# Mutations in a minibinder against RsfS

The target was ribosomal silencing factor RsfS from a Myxococcales bacterium.

Target sequence: MIKPPDAESRAFAIFVADALSEKKGSDVTILEVGPIVGYTEYFVVCNGRSDRLVKALADHVCRHSREQLKRHTLSTEGTERGQWALLDFGDIVVHIFRDQERVFYDLDGLWEDAPRVPYEPPPPPVAAMGT

Starting binder sequence: SVKEEFEQQFKNIDLLASKALEAAKKYPDDGMLARFIVRLTAGSLGFAIELFLEAVEKGLLTEEEAKELAEGIERVKKRFEKKLEEIEEIYRAQ

Predicted complex (target, then binder):
């Protein structure tokens, strides 16, 4: 039996999913890939509606993770083009796609047998009070 | 068993390596998916090696079991390296 998922890695995956949701990421999904891959426990997958939003989401995750959790990427790819940004933290990998690239690469299909972590995005922040 | 768990890991590594080659064939003008799956495959192999070394250090394997698993790791590694050469050839032709 492969190692059970690390509780810190699961919490980190949810932290990232929350950060993506807060910044207008959509279709946020957490895949439990540890039993198949071994060294990586989770993929966090998300859409941004534009290449600019994909880039902003990637930048936000990197800064937020570093500032709040002292977590640093081991590598990044695709952040400049904004079509598919890949942020590899080791224990989790974050995938931020433009909508069409999510369908084109079909990561969901490649890992159709991986369990999904139940995830509900937090409610949107309230920008104005009591109007 | 320990042996069955490693054999499943070897099957997973072979599957990932095959998916990487399929991705290279499907997207010969765009290597990003194939590179990602190659990295997963390499990481999965490295993880199996680390588990093996840990099992040896903790005395969880007989000498015969350690020899069999070390040989299995070498066979999986060779199969992966062969597929990696095929993948590199696809992208070299671009």
């Amino acid at each position: 039996m492969i190692k059970p998922p690390d509780a810190e890695s699961r919490a980190f995956a949810i932290f990232v999913a929350d950060a993506l949701s807060e910044k207008k990421g959509s279709d946020v999904t957490i895949l439990e890939v540890g039993p198949i891959v071994g060294y990586t426990e989770y993929f966090v997958v998300c859409n941004g509606r534009s290449d600019r939003l994909v880039k902003a989401l990637a930048d936000h995750v990197c800064r937020h993770s570093r500032e709040q959790l002292k977590r640093h990427t081991l590598s990044t790819e695709g952040t400049e083009r904004g079509q598919w940004a890949l942020l590899d933290f080791g224990d989790i990998v974050v995938h931020i796609f433009r909508d069409q690239e999510r369908v084109f690469y079909d990561l969901d299909g490649l890992w159709e047998d991986a369990p999904r972590v139940p995830y509900e995005p937090p409610p949107p922040p309230v920008a104005a009070m009591g109007t | 068993s320990v042996k069955e768990e490693f054999e499943q890991q070897f099957k997973n590594i072979d599957l990932l390596a095959s998916k990487a080659l399929e991705a290279a064939k499907k997207y010969p003008d765009d290597g990003m998916l194939a590179r990602f799956i190659v990295r997963l495959t390499a990481g999965s192999l490295g993880f199996a090696i680390e588990l093996f070394l840990e099992a040896v250090e903790k005395g969880l394997l007989t000498e015969e079991e350690a020899k069999e698993l070390a040989e299995g790791i070498e066979r999986v590694k060779k199969r992966f390296e062969k597929k990696l050469e095929e993948i590199e050839e696809i992208y070299r032709a671009q």

All structures and binding outcomes here came from computation, and none was measured.

## The binder's second helix and the preceding loop

The first binder mutant combined G to I at position 43 with S to F at position 44, and was predicted to underperform the starting design by far. No reliable complex emerged. G43 had lain close to target Y39, and S44 had hydrogen-bonded to the backbone of target V37, so there was probably little room for two bulky side chains.

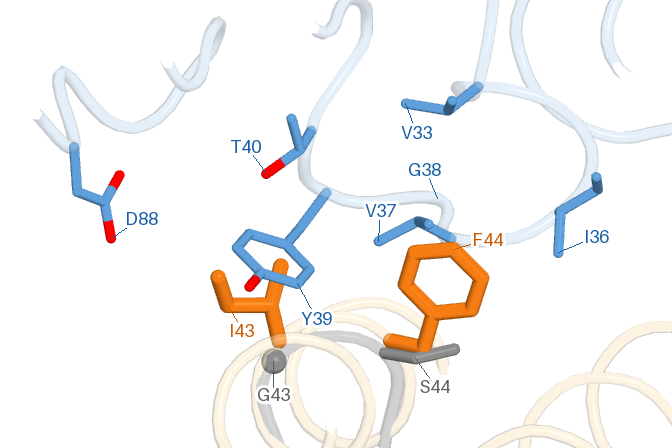
S to F at position 44 and G to I at position 43, laid onto the earlier pose near target V37 and Y39, with old side chains gray, new ones orange and target residues blue. Only one of the repeated predictions is pictured each time, with dashes for its possible hydrogen bonds; the discussion ignores those that don't recur across predictions.

Swapped into the starting design, D to K at position 30 and L to N at position 40 severely impaired predicted binding, leaving the pose uncertain. D30 had hydrogen-bonded to target Y105, and L40 had rested against target Y39, F43 and W111. A polar asparagine would be expected to suit those aromatic rings poorly.

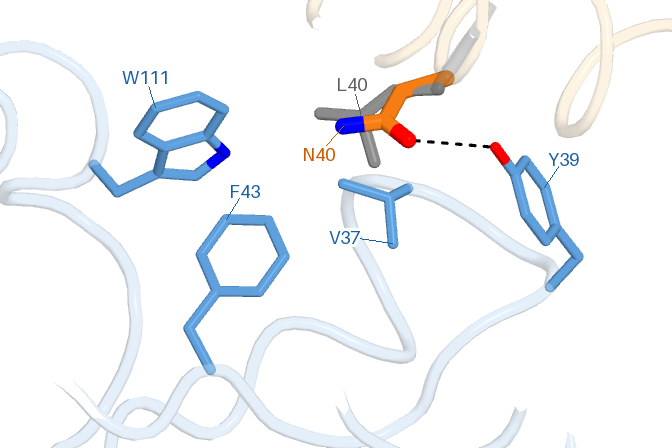
L to N at position 40, with target V37, Y39, F43 and W111.

For the mutant with F to L at position 36 and R to Q at position 39, predicted binding was much weaker, again without a dependable pose. F36 had nestled among target F43, W84, L86 and H95, while R39 had formed a salt bridge with target D88. Losing either the ring or the charge could have been responsible.

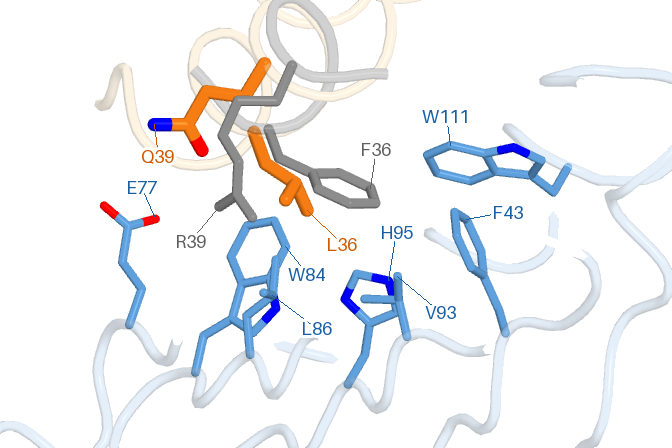
F to L at position 36 and R to Q at position 39, with target F43, W84, L86 and H95.

With D to R at position 29 and F to Y at position 47, the complex was predicted to form more readily. Neither residue at 29 made lasting contact, and Y47 lay against target G38 and Y39 as F47 had. Binder L16 and F36 newly reached target I36 and V93, respectively, but the mutated residues' own contacts did not explain the gain. This mutant became the best design so far.

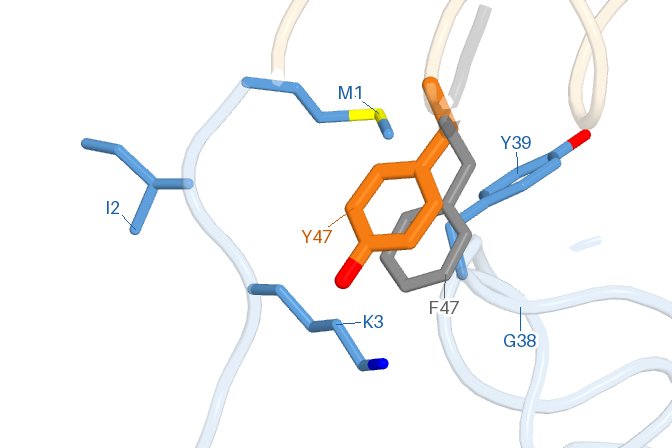
F to Y at position 47, with target K3, G38 and Y39.

M to A at position 32 and E to L at position 50 appeared to compromise modelled binding greatly. M32 had spanned target E77, W84 and L86, whereas alanine reached only W84, and binder F36 traded target V93 for W84. Position 50 lost only a glancing contact with target M1, making the shortened side chain at 32 the likelier cause.

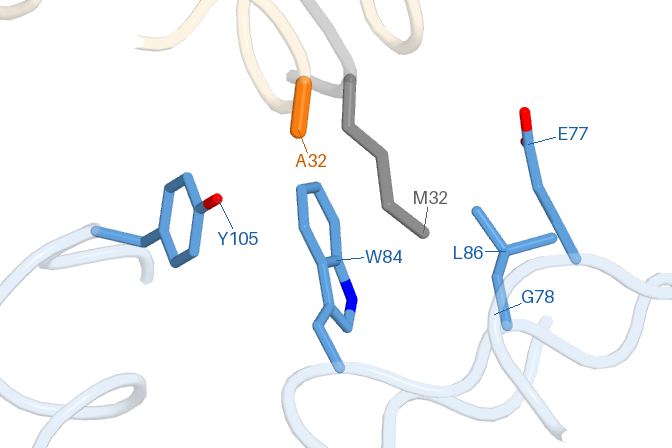
M to A at position 32, with target E77, W84 and L86.

A mutant with M to F at position 32 and I to T at position 37 was predicted to fall far short of the best design so far. It could not be placed reliably. I37 had only grazed target L110, while a rigid ring may have fitted poorly where flexible M32 had lain along target W84.

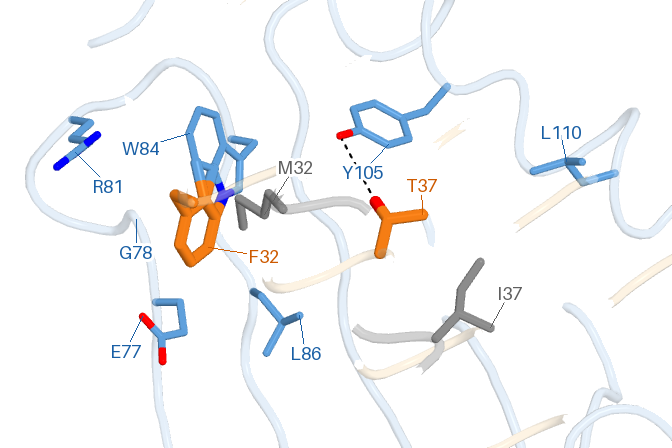
M to F at position 32 and I to T at position 37, with target E77, W84 and L110.

Introducing E to K at position 22 and R to K at position 39 boosted predicted binding. K39 preserved the salt bridge with target D88 and added a hydrogen bond to target S75 and a backbone hydrogen bond with target Y39. Position 22 made no persistent contact, although its charge reversal may have suited the acidic target. Both mutations were carried forward.

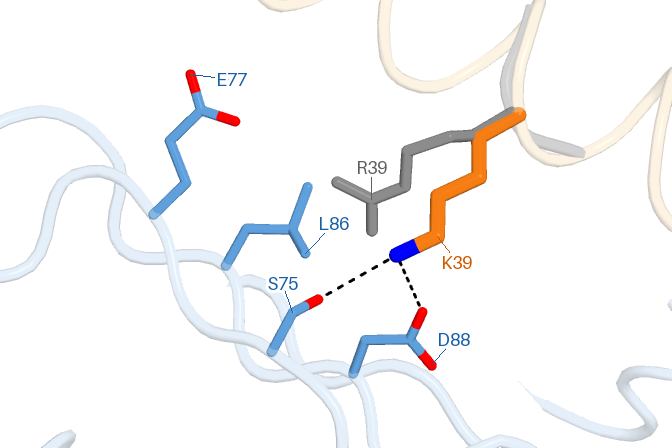
R to K at position 39, with target S75 and D88.

With Y to D at position 27 and L to F at position 40, computed binding was much weaker. D27 stayed beside target F104 and Y105, but hydrogen-bonded to Y105 instead of the F104 backbone. F40 touched more of the target, including V37 and V93, yet lost W111, and binder L33 lost target L110. The larger ring may have disturbed the neighboring fit.

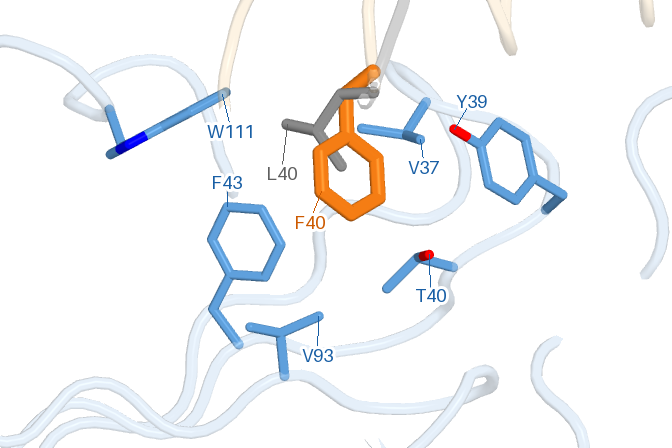
L to F at position 40, with target V37, F43, V93 and W111.

## The first helix and its partners across the interface

Given K to Q at position 19 and Y to K at position 47, the complex was expected to form far less readily. Q19 still touched target L110 but lacked lysine's hydrogen bond to its backbone. K47 retained target G38 while losing K3 and Y39, so both sites held the target less extensively.

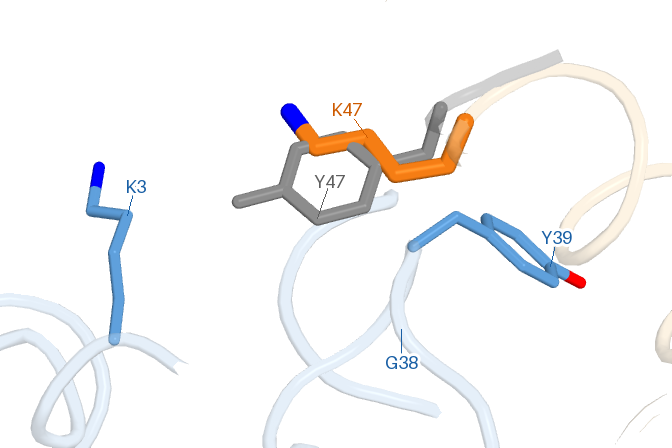
Y to K at position 47, with target K3, G38 and Y39.

N to S at position 12, K to D at position 39 and L to E at position 60 appeared to reduce predicted binding. S12 preserved the hydrogen bond to the target P35 backbone, and L60 had merely brushed target M1. D39 gave up the bonds to target S75, Y39 and D88, and its negative charge may have been repelled by D88.

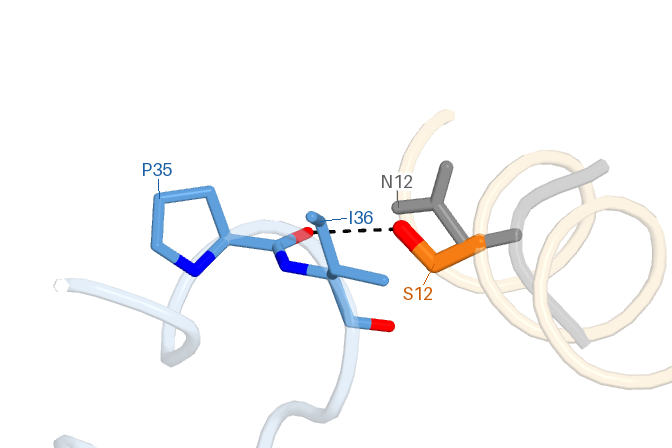
N to S at position 12, with target P35 and I36.

## The patch around target W84

The mutant carrying L to K at position 33 and L to S at position 60 was predicted to perform far worse, with no trustworthy pose. L33 had sat among target W84, Y105 and L110. Placing a charge in that hydrophobic setting probably mattered more than altering the peripheral L60.

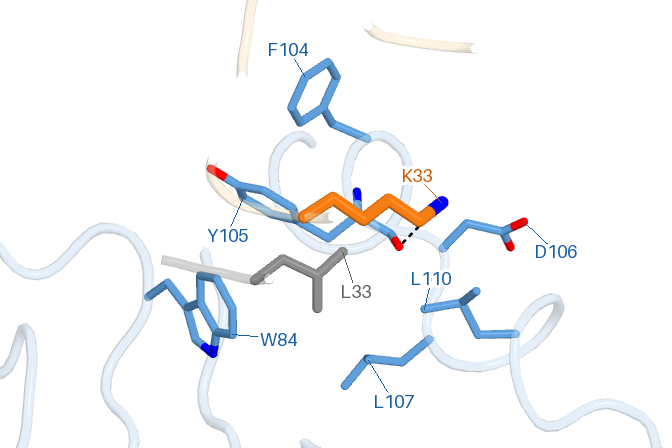
L to K at position 33, with target W84, Y105 and L110.

Exchanging L to W at position 33 and F to S at position 36 sharply impaired modelled binding. The binder shifted, with W33 reaching target Q83 and E101 and hydrogen-bonding to Y105, but leaving L110. S36 made only faint contacts, suggesting that extra bulk at 33 could not replace the ring seated against target F43, L86, V93 and H95.

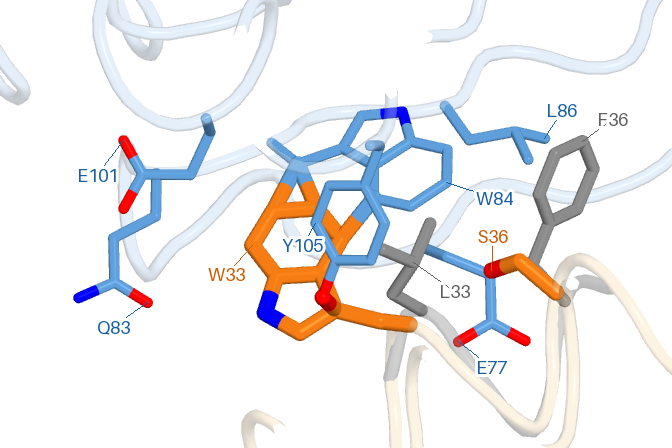
L to W at position 33 and F to S at position 36, with the old binder laid onto the new pose near target W84, L86 and Y105.

For Q to Y at position 9 with F to I at position 36, predicted binding was far weaker. The pose moved here too. Y9 gained target I36 and V37, but binder I36 lay against target E77 and W84, outside the phenylalanine's pocket. Binder N12 and K19 lost their hydrogen bonds to the backbones of target P35 and L110. Hydrophobicity alone seemed insufficient at 36.

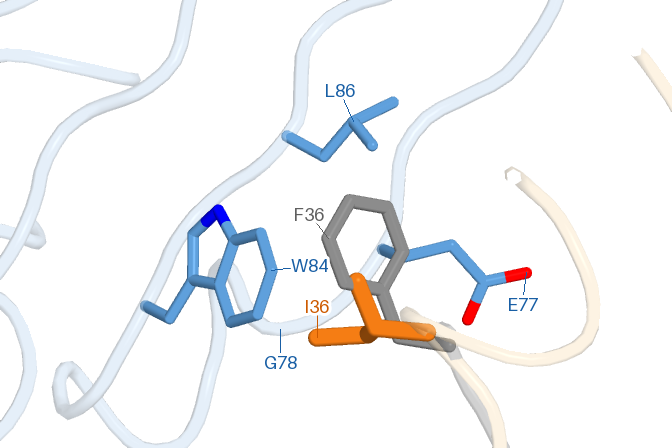
F to I at position 36, with the old binder laid onto the new pose near target E77, W84 and L86.

## The surfaces around target L110 and Y39

With K to R at position 19 and Y to K at position 47, the complex was predicted to form about as readily as before, and the best design so far was unchanged. R19 kept the hydrogen bond to the target L110 backbone and added a salt bridge with target D113, while K47 touched only target Y39. This mutant differed from the earlier Q19 and K47 mutant only at 19, so arginine was clearly favored over glutamine there, probably for its charge and reach.

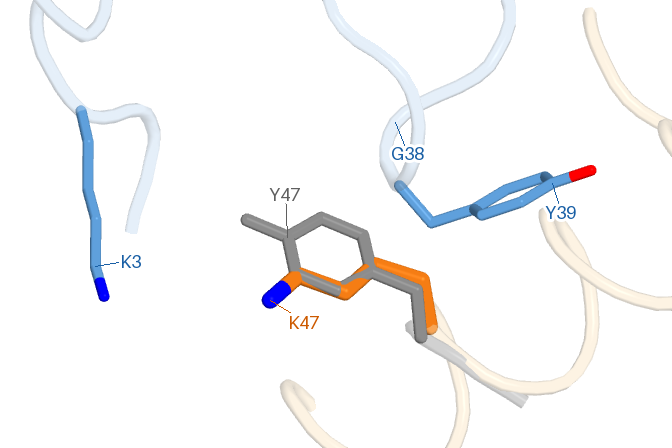
Y to K at position 47, with target K3, G38 and Y39.

Y to H at position 27, I to T at position 37 and L to K at position 53 appeared to strengthen predicted binding, and all were kept. H27 retained ring contacts with target F104 and Y105 and hydrogen-bonded to the backbones of both, where tyrosine had bonded only to F104. T37 only skimmed target L110, and K53 made no lasting contact. Binder K19 gained a salt bridge with target D113, and the first helix made new contacts with target I36 and V37. No single mutation could be credited, but tolerance of T37 pointed to F32 as the earlier problem.

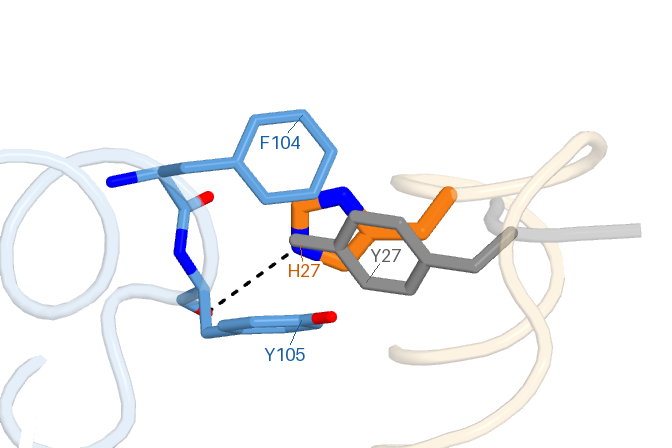
Y to H at position 27, with target F104 and Y105.

A mutant with F to Y at position 36 and L to R at position 40 was predicted to trail the best design so far by a wide margin. Y36 kept only target L86, and R40 abandoned target F43 and W111 for Y39 and a salt bridge with D88. The added polarity probably drew both side chains out of their hydrophobic sites.

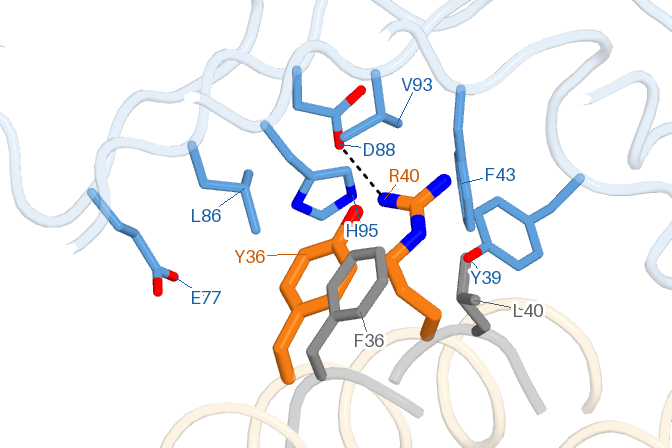
F to Y at position 36 and L to R at position 40, with target Y39, F43, L86 and D88.

Introduced together, K to V at position 19, L to I at position 33 and S to W at position 44 greatly impaired predicted binding, and no credible pose was found. Valine could not reproduce lysine's polar bonds to target L110 and D113. Isoleucine changed the shape presented to target W84, and tryptophan may have crowded target V37.

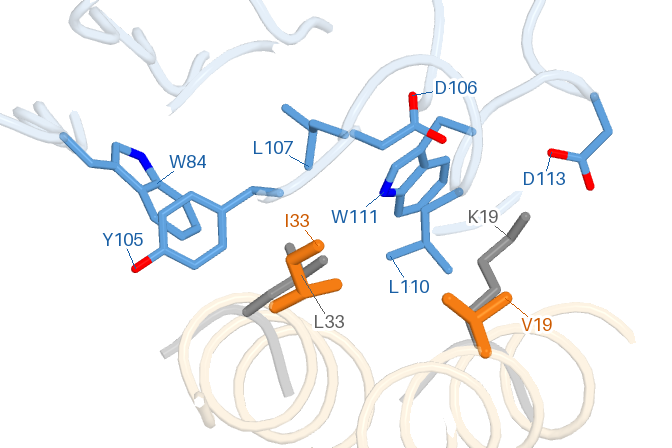
K to V at position 19 and L to I at position 33, laid onto the earlier pose near target W84, L110 and D113.

For D to E at position 30, S to D at position 44 and Y to N at position 47, computed binding was weaker. E30 kept the hydrogen bond to target Y105 but lost F104. D44 bonded to the backbones of target G38 and Y39 instead of V37, N47 left the G38 and Y39 surface, and binder L40 lost target F43. These small displacements may have added up.

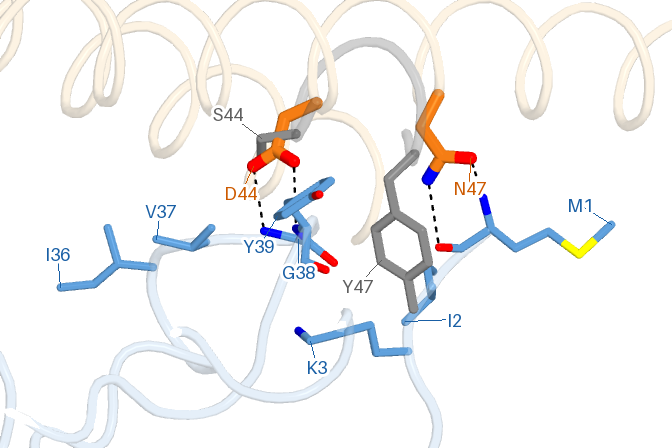
S to D at position 44 and Y to N at position 47, with target V37, G38 and Y39.

With L to Q at position 16 and K to R at position 19, the complex was expected to form less readily. R19 reproduced the contacts of lysine. Q16 gained a hydrogen bond to the target I36 backbone but lost target W111, making the removal of a hydrophobic side chain the more plausible cause.

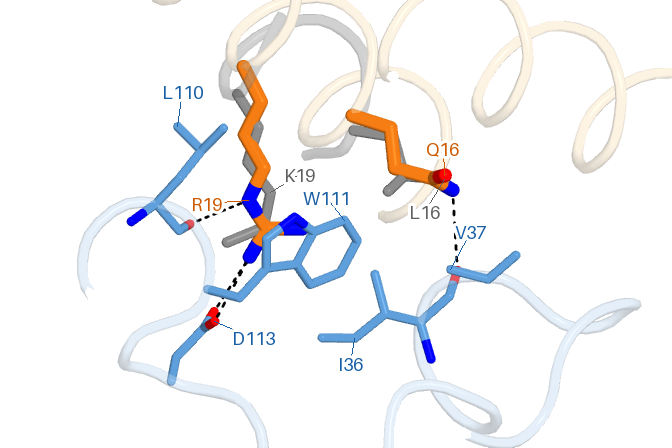
K to R at position 19 and L to Q at position 16, with target I36, L110, W111 and D113.

## What the interface favored

The best design overall carried K22, H27, R29, T37, K39, Y47 and K53. It was predicted to bind far better than the starting design, with a confidently modelled interface.

Final binder sequence: SVKEEFEQQFKNIDLLASKALKAAKKHPRDGMLARFTVKLTAGSLGYAIELFKEAVEKGLLTEEEAKELAEGIERVKKRFEKKLEEIEEIYRAQ

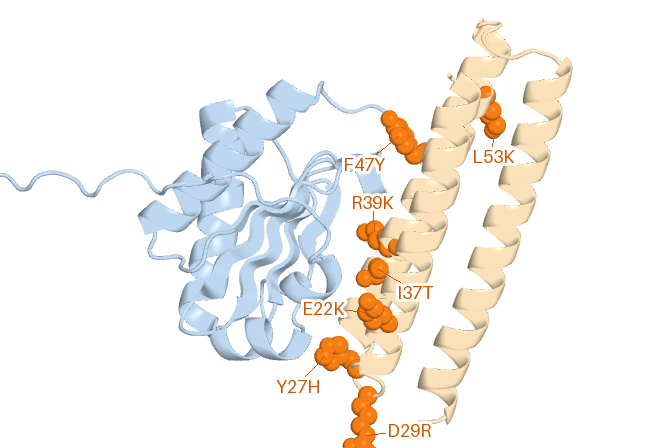
The final complex, with the target pale blue, the binder pale orange and side chains that differ from the start as orange spheres.

Because mutations came in groups, most positional preferences were inferences. The predictions favored a closely fitted hydrophobic center: phenylalanine at binder position 36 against target F43, L86, V93 and H95, methionine at 32 and leucine at 33 against target W84, and leucines at 16 and 40 against target W111.

Around that center, they favored lysine or arginine at 19 for target L110 and D113, histidine at 27 and aspartate at 30 for target F104 and Y105, and lysine at 39 near target D88. A small serine suited 44, beside the target V37 backbone. Tyrosine suited 47, although lysine was tolerated alongside R19.

The predictions argued against polar or reshaped side chains in the center, large residues at 43 and 44, an acid at 39 and loss of the positive charge at 19. New hydrogen bonds or salt bridges did not make up for lost hydrophobic contacts in the center.